Substitutions in a minibinder against a GNAT family acetyltransferase

The target is a GNAT family acetyltransferase from Oscillospiraceae: MNSGLQIKTVHTDAELELFSPVIRRAFLTVAEEFHLTPETAPTNPAYAGVESLIAMRDRGIQLYGAWHASRPAGFVALEDAGDGLFYLERLAVLPDLRHRGYGTDLIRFAEERARQQGGRSISIGIIYENTILRSWYIQYGFQETGTKSFPHLPFTVGFLKLDLV

The starting design is an 88-residue helical minibinder: MEPSESERALIRLINEYLPPPERERAIPILRKFAETPPDAPYVITRFVKAVLRLRDSPRASREDVAELLRRFISNIEYAVEFRRWSSH

Backbone model:
């Protein structure tokens, strides 16, 4: 399947420093497409420093880094929200490494980890107008659960959920 | 500015620049955001600095500051409801 990508838990501050730029670069392409800025969308991972990952780790959010050979290439976080619900967060693949199935590999890894922990569902949110991304999640097996528009945001939020067995 | 002071500073800015119906809606959203994502204090601190920079700009109007606050409140409302962004 993906013989060139290794995915593992990242723990140390040094590892988080390696992956913080991967997340920023991955999210910046979407932020530019939807005209977000650090001032108007300060919660977007395109604008987060390593302190965000450190805070996530310290709260017990599960952080997974992906390596293409020796190069940090992708990232995903999995948050146990209780009652069998998990949130998928910060799914990132470097722009120049996209379209190689790495995003799918990261989701499969996170899904298996959630199942191993007794998970019953994984929830995500996306920019609804990103139709390619939305279709990609649906093809993987996610189901749309709703949308919401917020004042002063130039996009609609789409909610999706993957039921686990 | 220390992260623990940033929420209070932002509440003061909301009260100064937004009309009563908007501040009454915004403050509970901010408080929920401050306790929800683990990095909320850093996000709020960065945003407060950006608001103060705009306020102190010689060409900024009061409405420029109000609009920046409105966009932030909507962004964090999304984050509270949703808890994350996703990319490809």
């Amino acid at each position: 399947m993906n013989s060139g990508l290794q995915i593992k838990t990242v723990h140390t501050d040094a590892e988080l420093e390696l992956f913080s730029p991967v997340i920023r670069r991955a999210f910046l392409t979407v932020a530019e497409e939807f005209h977000l800025t650090p001032e108007t969308a300060p919660t977007n991972p395109a604008y987060a420093g390593v302190e965000s990952l450190i805070a996530m780790r310290d709260r017990g959010i599960q952080l997974y880094g992906a390596w293409h050979a020796s190069r940090p290439a992708g990232f995903v976080a999995l948050e146990d929200a209780g009652d069998g619900l998990f949130y998928l967060e910060r799914l990132a693949v470097l722009p120049d490494l996209r379209h190689r199935g790495y995003g799918t590999d990261l989701i499969r890894f996170a899904e298996e980890r959630a199942r191993q922990q007794g998970g019953r569902s994984i929830s995500i949110g996306i920019i609804y107008e990103n139709t390619i991304l939305r279709s990609w999640y649906i093809q993987y097996g996610f189901q749309e659960t709703g949308t919401k528009s917020f004042p002063h945001l130039p996009f609609t939020v789409g909610f999706l959920k993957l039921d686990l067995v | 500015m220390e992260p623990s002071e940033s929420e209070r500073a932002l509440i003061r800015l909301i009260n100064e620049y937004l009309p009563p119906p908007e501040r009454e809606r915004a403050i509970p959203i901010l408080r929920k955001f401050a306790e929800t994502p683990p990095d909320a204090p850093y996000v709020i601190t960065r945003f407060v600095k950006a608001v103060l920079r705009l306020r102190d700009s010689p060409r900024a109007s009061r409405e420029d500051v109000a609009e920046l606050l409105r966009r932030f409140i909507s962004n964090i409302e999304y984050a509270v409801e949703f808890r994350r962004w996703s990319s490809h």

The site on the target takes in a loop stretch from E39 to G49, a helix carrying E51 to R59, strands bearing E79, Y87 and F159, and a loop from F150 to P154. The binder meets it mainly with helices 3 and 4 and the loop before helix 3. All structures and binding effects here are computed rather than measured. Each round makes substitutions in the working design, the best binder so far, and is compared with it.

1. Does F33L+N75L+R83M help or hurt binding? It is predicted to hurt badly. In the starting binder, F33 touches target T43, N75 hydrogen-bonds to that threonine, and R83 forms a salt bridge with target E79. Leucine and methionine side chains cannot make those polar bonds, which may explain the loss, but the variant cannot be placed reliably on the target.

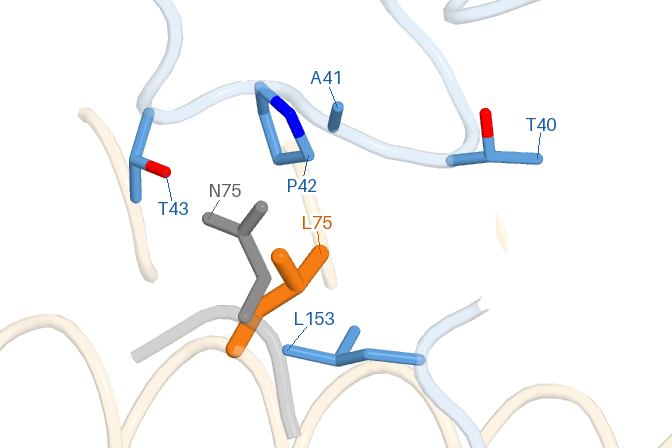
Binder substitution N75L is shown by target T40 to T43 and L153, with the old side chain gray, the new one orange and target residues blue. Each close-up shows one of several predicted models, with close polar atoms joined by dashes; the text follows the consensus of the predictions, so the two can differ.

2. Would switching to R25Q+Y42F+R70K improve the binder? No, the prediction is a lateral move. Binder position 25 has no lasting target contact, and F42 rests on target E51 as the tyrosine does, so the hydroxyl seems dispensable. Contacts from binder positions 67, 70 and 71 to target H152 disappear at no apparent cost.

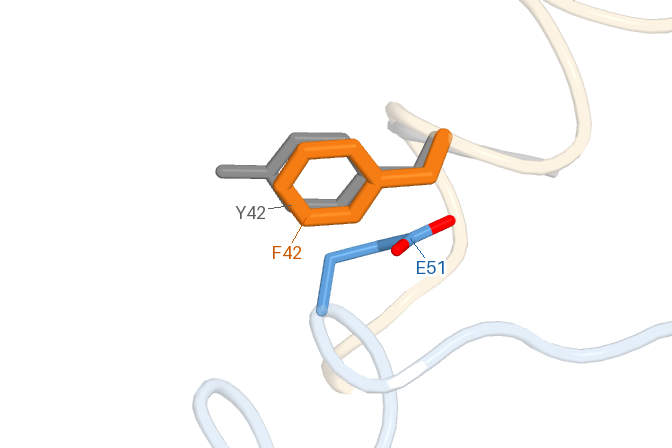
Y42F is shown beside target E51.

3. Is V43T+A79D worth making for tighter binding? No, it is expected to bind worse. Binder V43 lies against target P42, and binder A79 against target T43. Burying polar or charged groups there is plausibly costly, though the variant's position is too uncertain to confirm this.

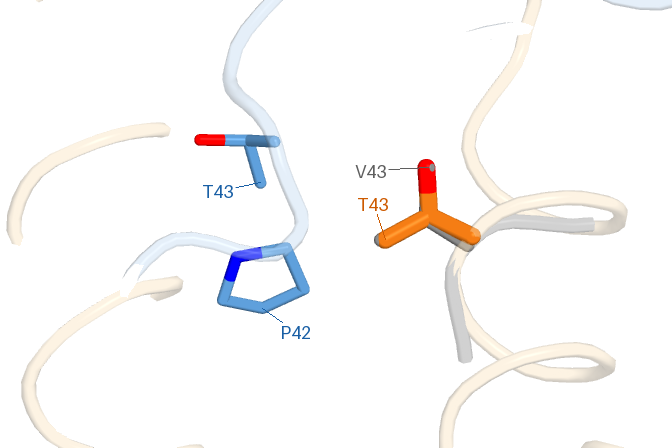
V43T is shown with target P42 and T43.

4. Would the binder do better or worse after R70E+R71Y+S74N? Worse, by the prediction. Both arginines lean on target H152, while binder S74 hydrogen-bonds to the backbone of target P151. The substitutions may disturb how helix 4 fits this loop, but no dependable structure shows their contacts.

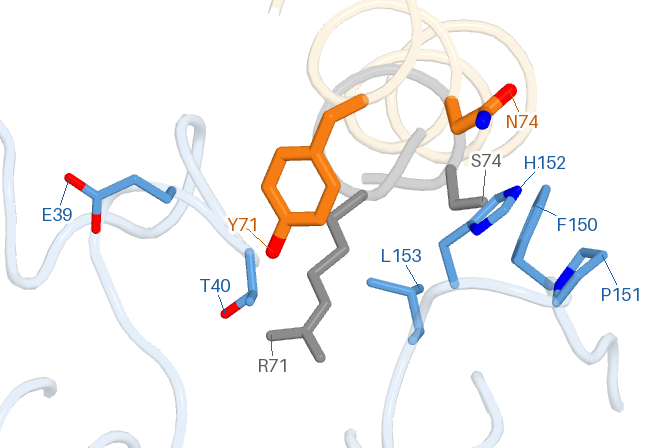
S74N and R71Y appear with target E39, T40 and F150 to L153.

5. Does D39H+I76T+R83I help or hurt? It hurts predicted binding greatly. Binder D39 hydrogen-bonds to target S52 and pairs with target R90, binder R83 pairs with target E79, and binder I76 only grazes target T43. Removing the charged partners is a likely cause, although the new arrangement is unresolved.

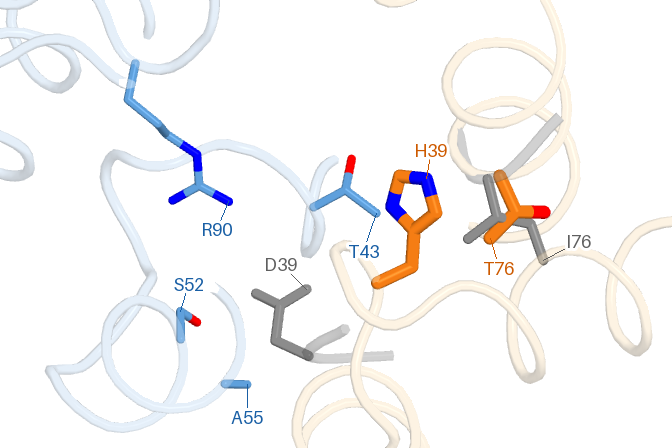
D39H and I76T, laid onto the earlier design's pose, appear with target T43, S52, A55 and R90.

6. Would adopting F47M improve on the working design? Yes, it is a predicted improvement, and it is carried forward. On helix 3, the phenylalanine just brushes target E39, whereas methionine settles against target P42, perhaps because a flexible chain fits the proline ring better. Nearby, binder V43 shifts from target P42 to T43, and binder F72 gains contact with target E39.

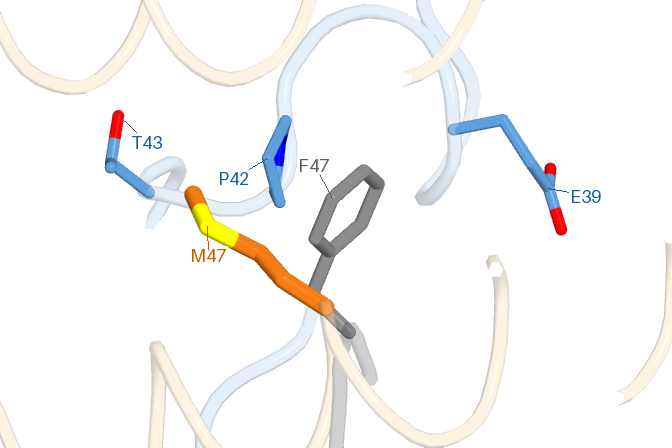
F47M is shown with target E39, P42 and T43.

7. Is Y78A+W85I worth synthesizing? Yes, predicted binding is far better, and both substitutions are kept. Binder Y78 spreads over target F150, L153, F155 and V157, while alanine touches only F150. Binder W85 contacts target F27, P45 and the R90 backbone, while isoleucine meets target F159. Binder F82 also gains target Y87 and S123. Smaller side chains may let helix 4 sit better on the strands, but neither can take the credit alone.

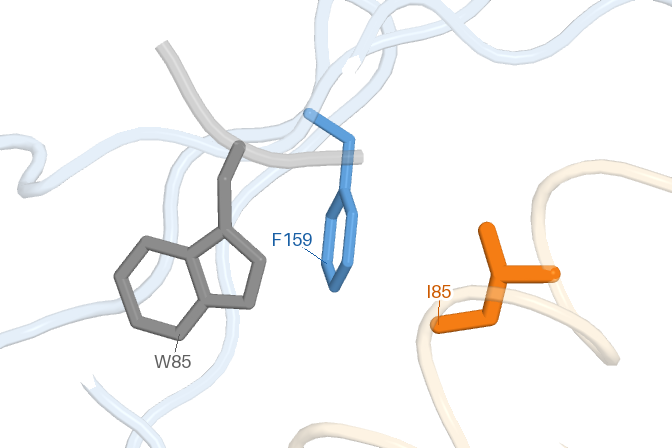
W85I is shown by target F159, with the old binder laid onto the new pose.

8. Is binding better or worse after E67Q+R71L+N75Q? Better, as modelled, and all three join the working design. Binder L71 covers target T40, H152 and L153, where arginine meets only H152. Binder Q75 keeps the hydrogen bond to the target T40 backbone, adds one to T43, and trades packing on A41 and P42 for L153. Linking these target loops may outweigh the hydrogen bond to H152 that binder position 67 gives up.

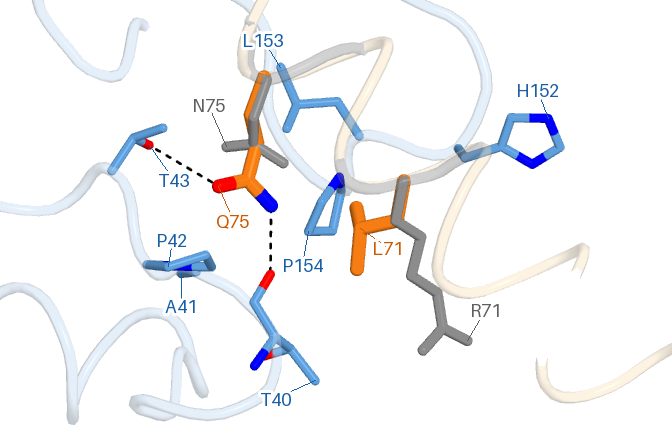
N75Q and R71L appear with target T40 to T43 and H152 to P154.

9. Does L68R help or hurt? It is predicted to help, and it stays. The leucine on helix 4 hardly reaches target E39, but arginine hydrogen-bonds to that residue's backbone. A long hydrogen-bond donor seems to suit this acidic spot.

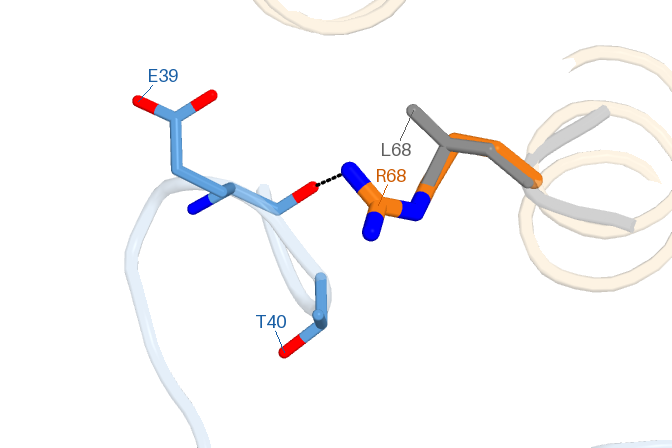
L68R is shown with target E39 and T40.

10. Would changing to H88N be a step forward? No, the computed result is about the same, so it is left out. Neither side chain holds a contact with the target from this last position of the binder.

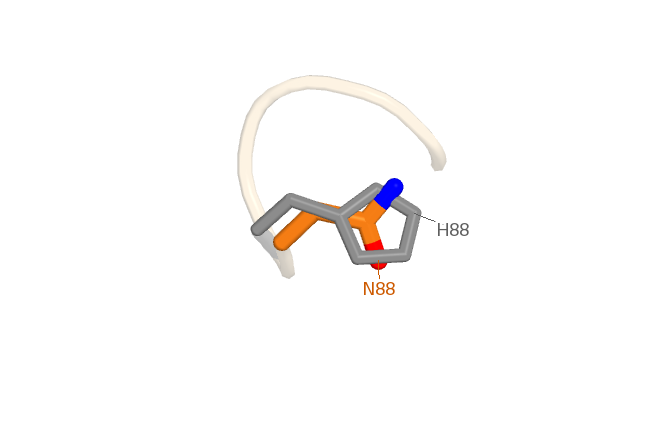
H88N is shown with no target residue near enough to draw.

11. Does P38Y+A50R+I85W merit making? No, it is expected to bind far worse. Binder P38 nestles among target A55, M56, R59 and I61, binder A50 meets target E39, and binder I85 meets target F159. Every replacement is bulkier, so crowding is plausible, but without a trustworthy structure the cause stays open.

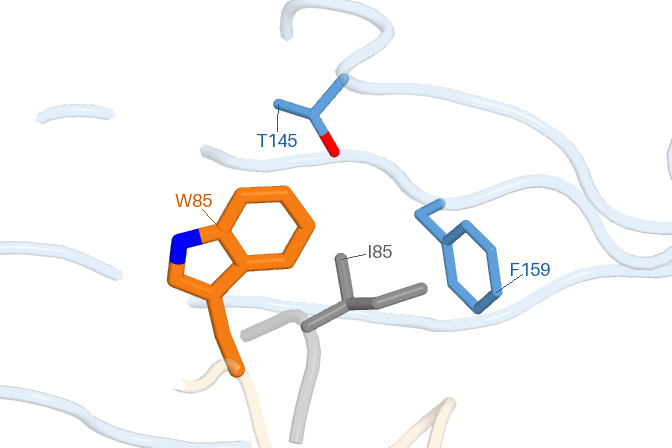
I85W, laid onto the earlier design's pose, appears with target T145 and F159.

12. Would P38A+H88N bind better or worse? Neither, as predicted binding is similar. Binder A38 still touches target A55, M56 and R59 and loses only I61, suggesting that the proline ring is not essential. Binder position 88 remains free of the target.

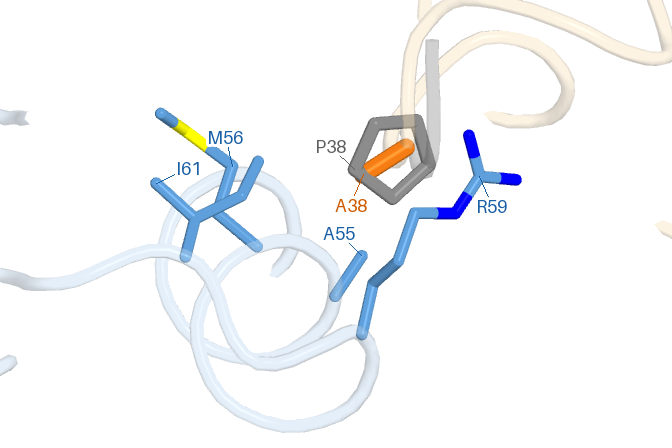
P38A is shown among target A55, M56, R59 and I61.

13. Is R46Q a help or a hindrance? A large hindrance, in the prediction. From helix 3, R46 hydrogen-bonds to the backbones of target P42 and Y47 and lies along Y47 and A48. Glutamine, shorter and with fewer donors, merely skims P42. Binder T36, P38 and M47 also lose contacts, so the arginine appears to anchor its whole neighbourhood.

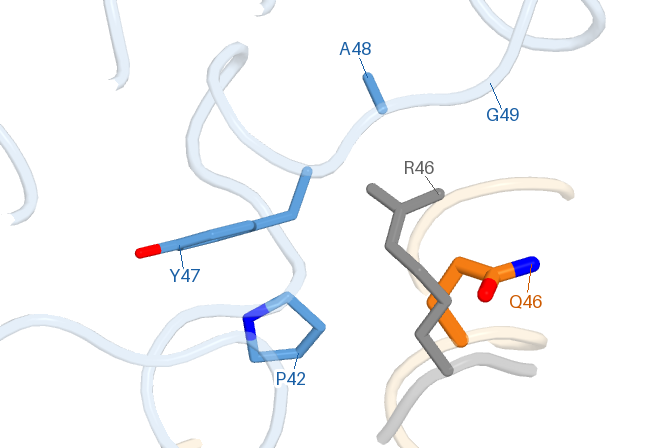
R46Q is shown with target P42, Y47, A48 and G49.

14. Would trading the working design for P38A+Q67K+H88N gain anything? No, modelled binding holds level. Binder A38 again keeps most of the proline's contacts, and position 88 has none that last. Binder Q67, which in the current model does hydrogen-bond to target H152, loses that bond as lysine, so it seems to matter little.

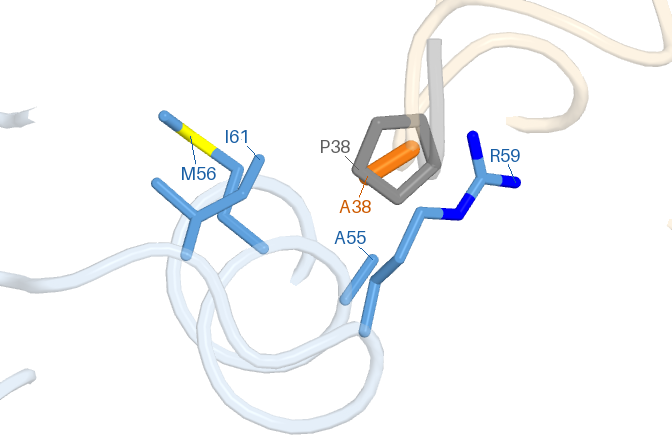
P38A appears beside target A55, M56, R59 and I61.

15. Is E35L+A50E worth making for a tighter hold? No, predicted binding falls. Binder position 35 scarcely meets target R59 either way. Binder E50 lies against target E39 as the alanine does, but now acid faces acid, and binder F72 loses its contact with that target residue. Repulsion is a reasonable guess, though A50E is not tested alone.

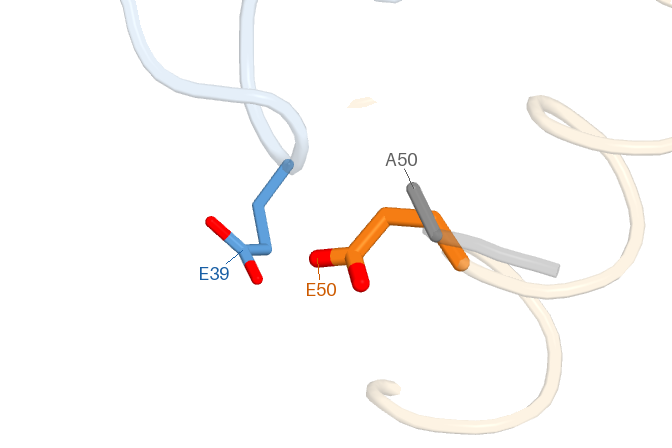
A50E is shown beside target E39.

16. Does Y42E leave binding better or worse? Worse, according to the model. The glutamate keeps the tyrosine's contact with target E51 and even adds hydrogen bonds to the backbones of target G49 and S52. Those gains do not explain the decline, which may come from putting a negative charge beside E51.

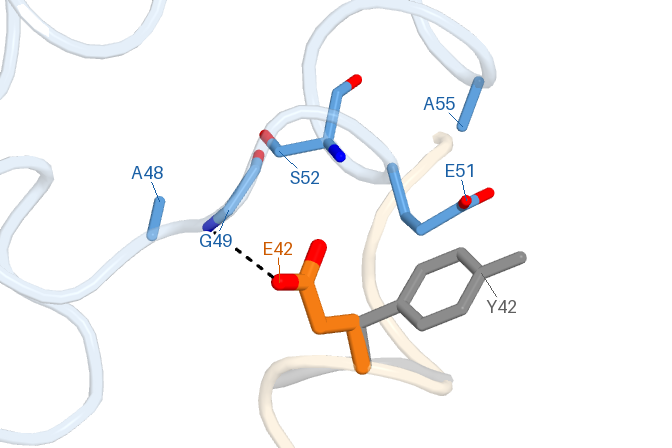
Y42E is shown with target A48, G49, E51, S52 and A55.

17. Does D39Y+Y42K+A78V help or hurt? It is predicted to hurt severely. Binder Y39 rests on the target helix but lacks the aspartate's bonds to target S52 and R90, and binder T36 and P38 lose hold of target R59. Binder K42 gains a salt bridge with target E51, and binder V78 still touches target F150. Losing D39 is a suspect, as in round 5, but neither round isolates it.

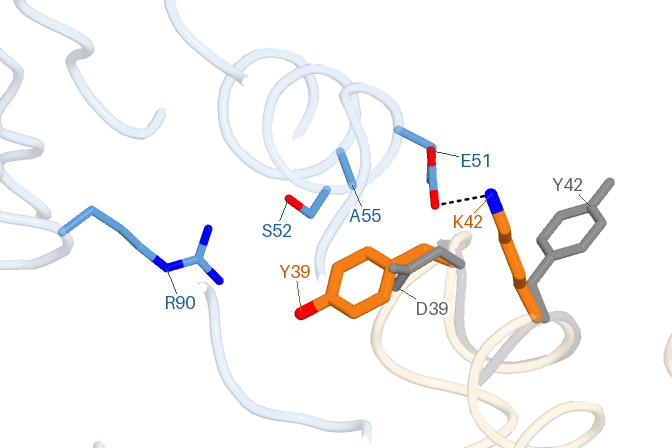
D39Y and Y42K appear with target E51, S52, A55 and R90, with the old binder laid onto the new pose.

18. Would moving to E77K improve the binder? No, it is predicted to be a sideways step. Either side chain lies on target F150, so this contact probably depends on the carbon chain more than on the charge.

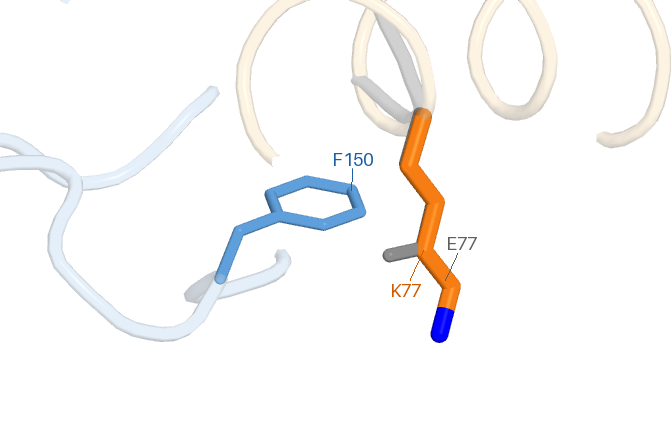
E77K is shown beside target F150.

The best design is the one from round 9, which carries F47M+E67Q+L68R+R71L+N75Q+Y78A+W85I and is predicted to bind far better than the start: MEPSESERALIRLINEYLPPPERERAIPILRKFAETPPDAPYVITRMVKAVLRLRDSPRASREDVAQRLRLFISQIEAAVEFRRISSH

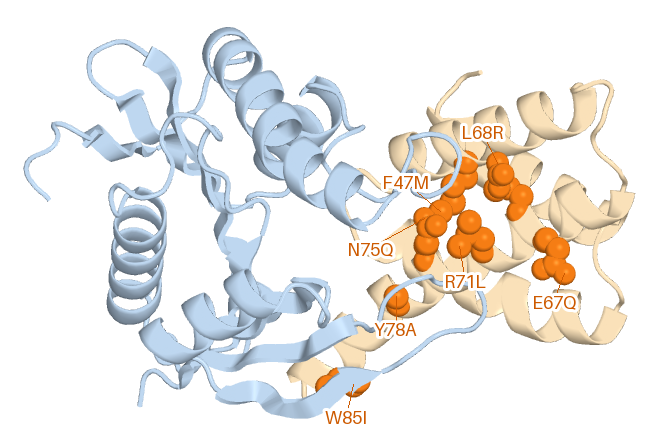
The final complex shows the target in pale blue and the binder in pale orange, with side chains that differ from the start as orange spheres.

What, then, does this target want from a binder? Along the target loop from E39 to Y47, the predictions favor long side chains that donate hydrogen bonds to the backbone. Binder R46 is the clearest case, followed by R68, and a flexible M47 suits target P42. Between that loop and target L153 they favor binder L71 and Q75, and toward target F150 and the strands they favor a small A78 and an aliphatic I85 around the aromatic F82. Those preferences come from combined substitutions, as does the case for keeping binder D39 and R83 opposite their charged partners.

The predictions tolerate alanine at binder position 38 and the changes tried at 77 and 88, and the hydrogen bond from position 67 looks optional. They weigh against shortening R46 to glutamine and against placing acids beside target E51 or, less certainly, E39. They also suggest avoiding a charge at binder position 79 and added bulk across positions 38, 50 and 85.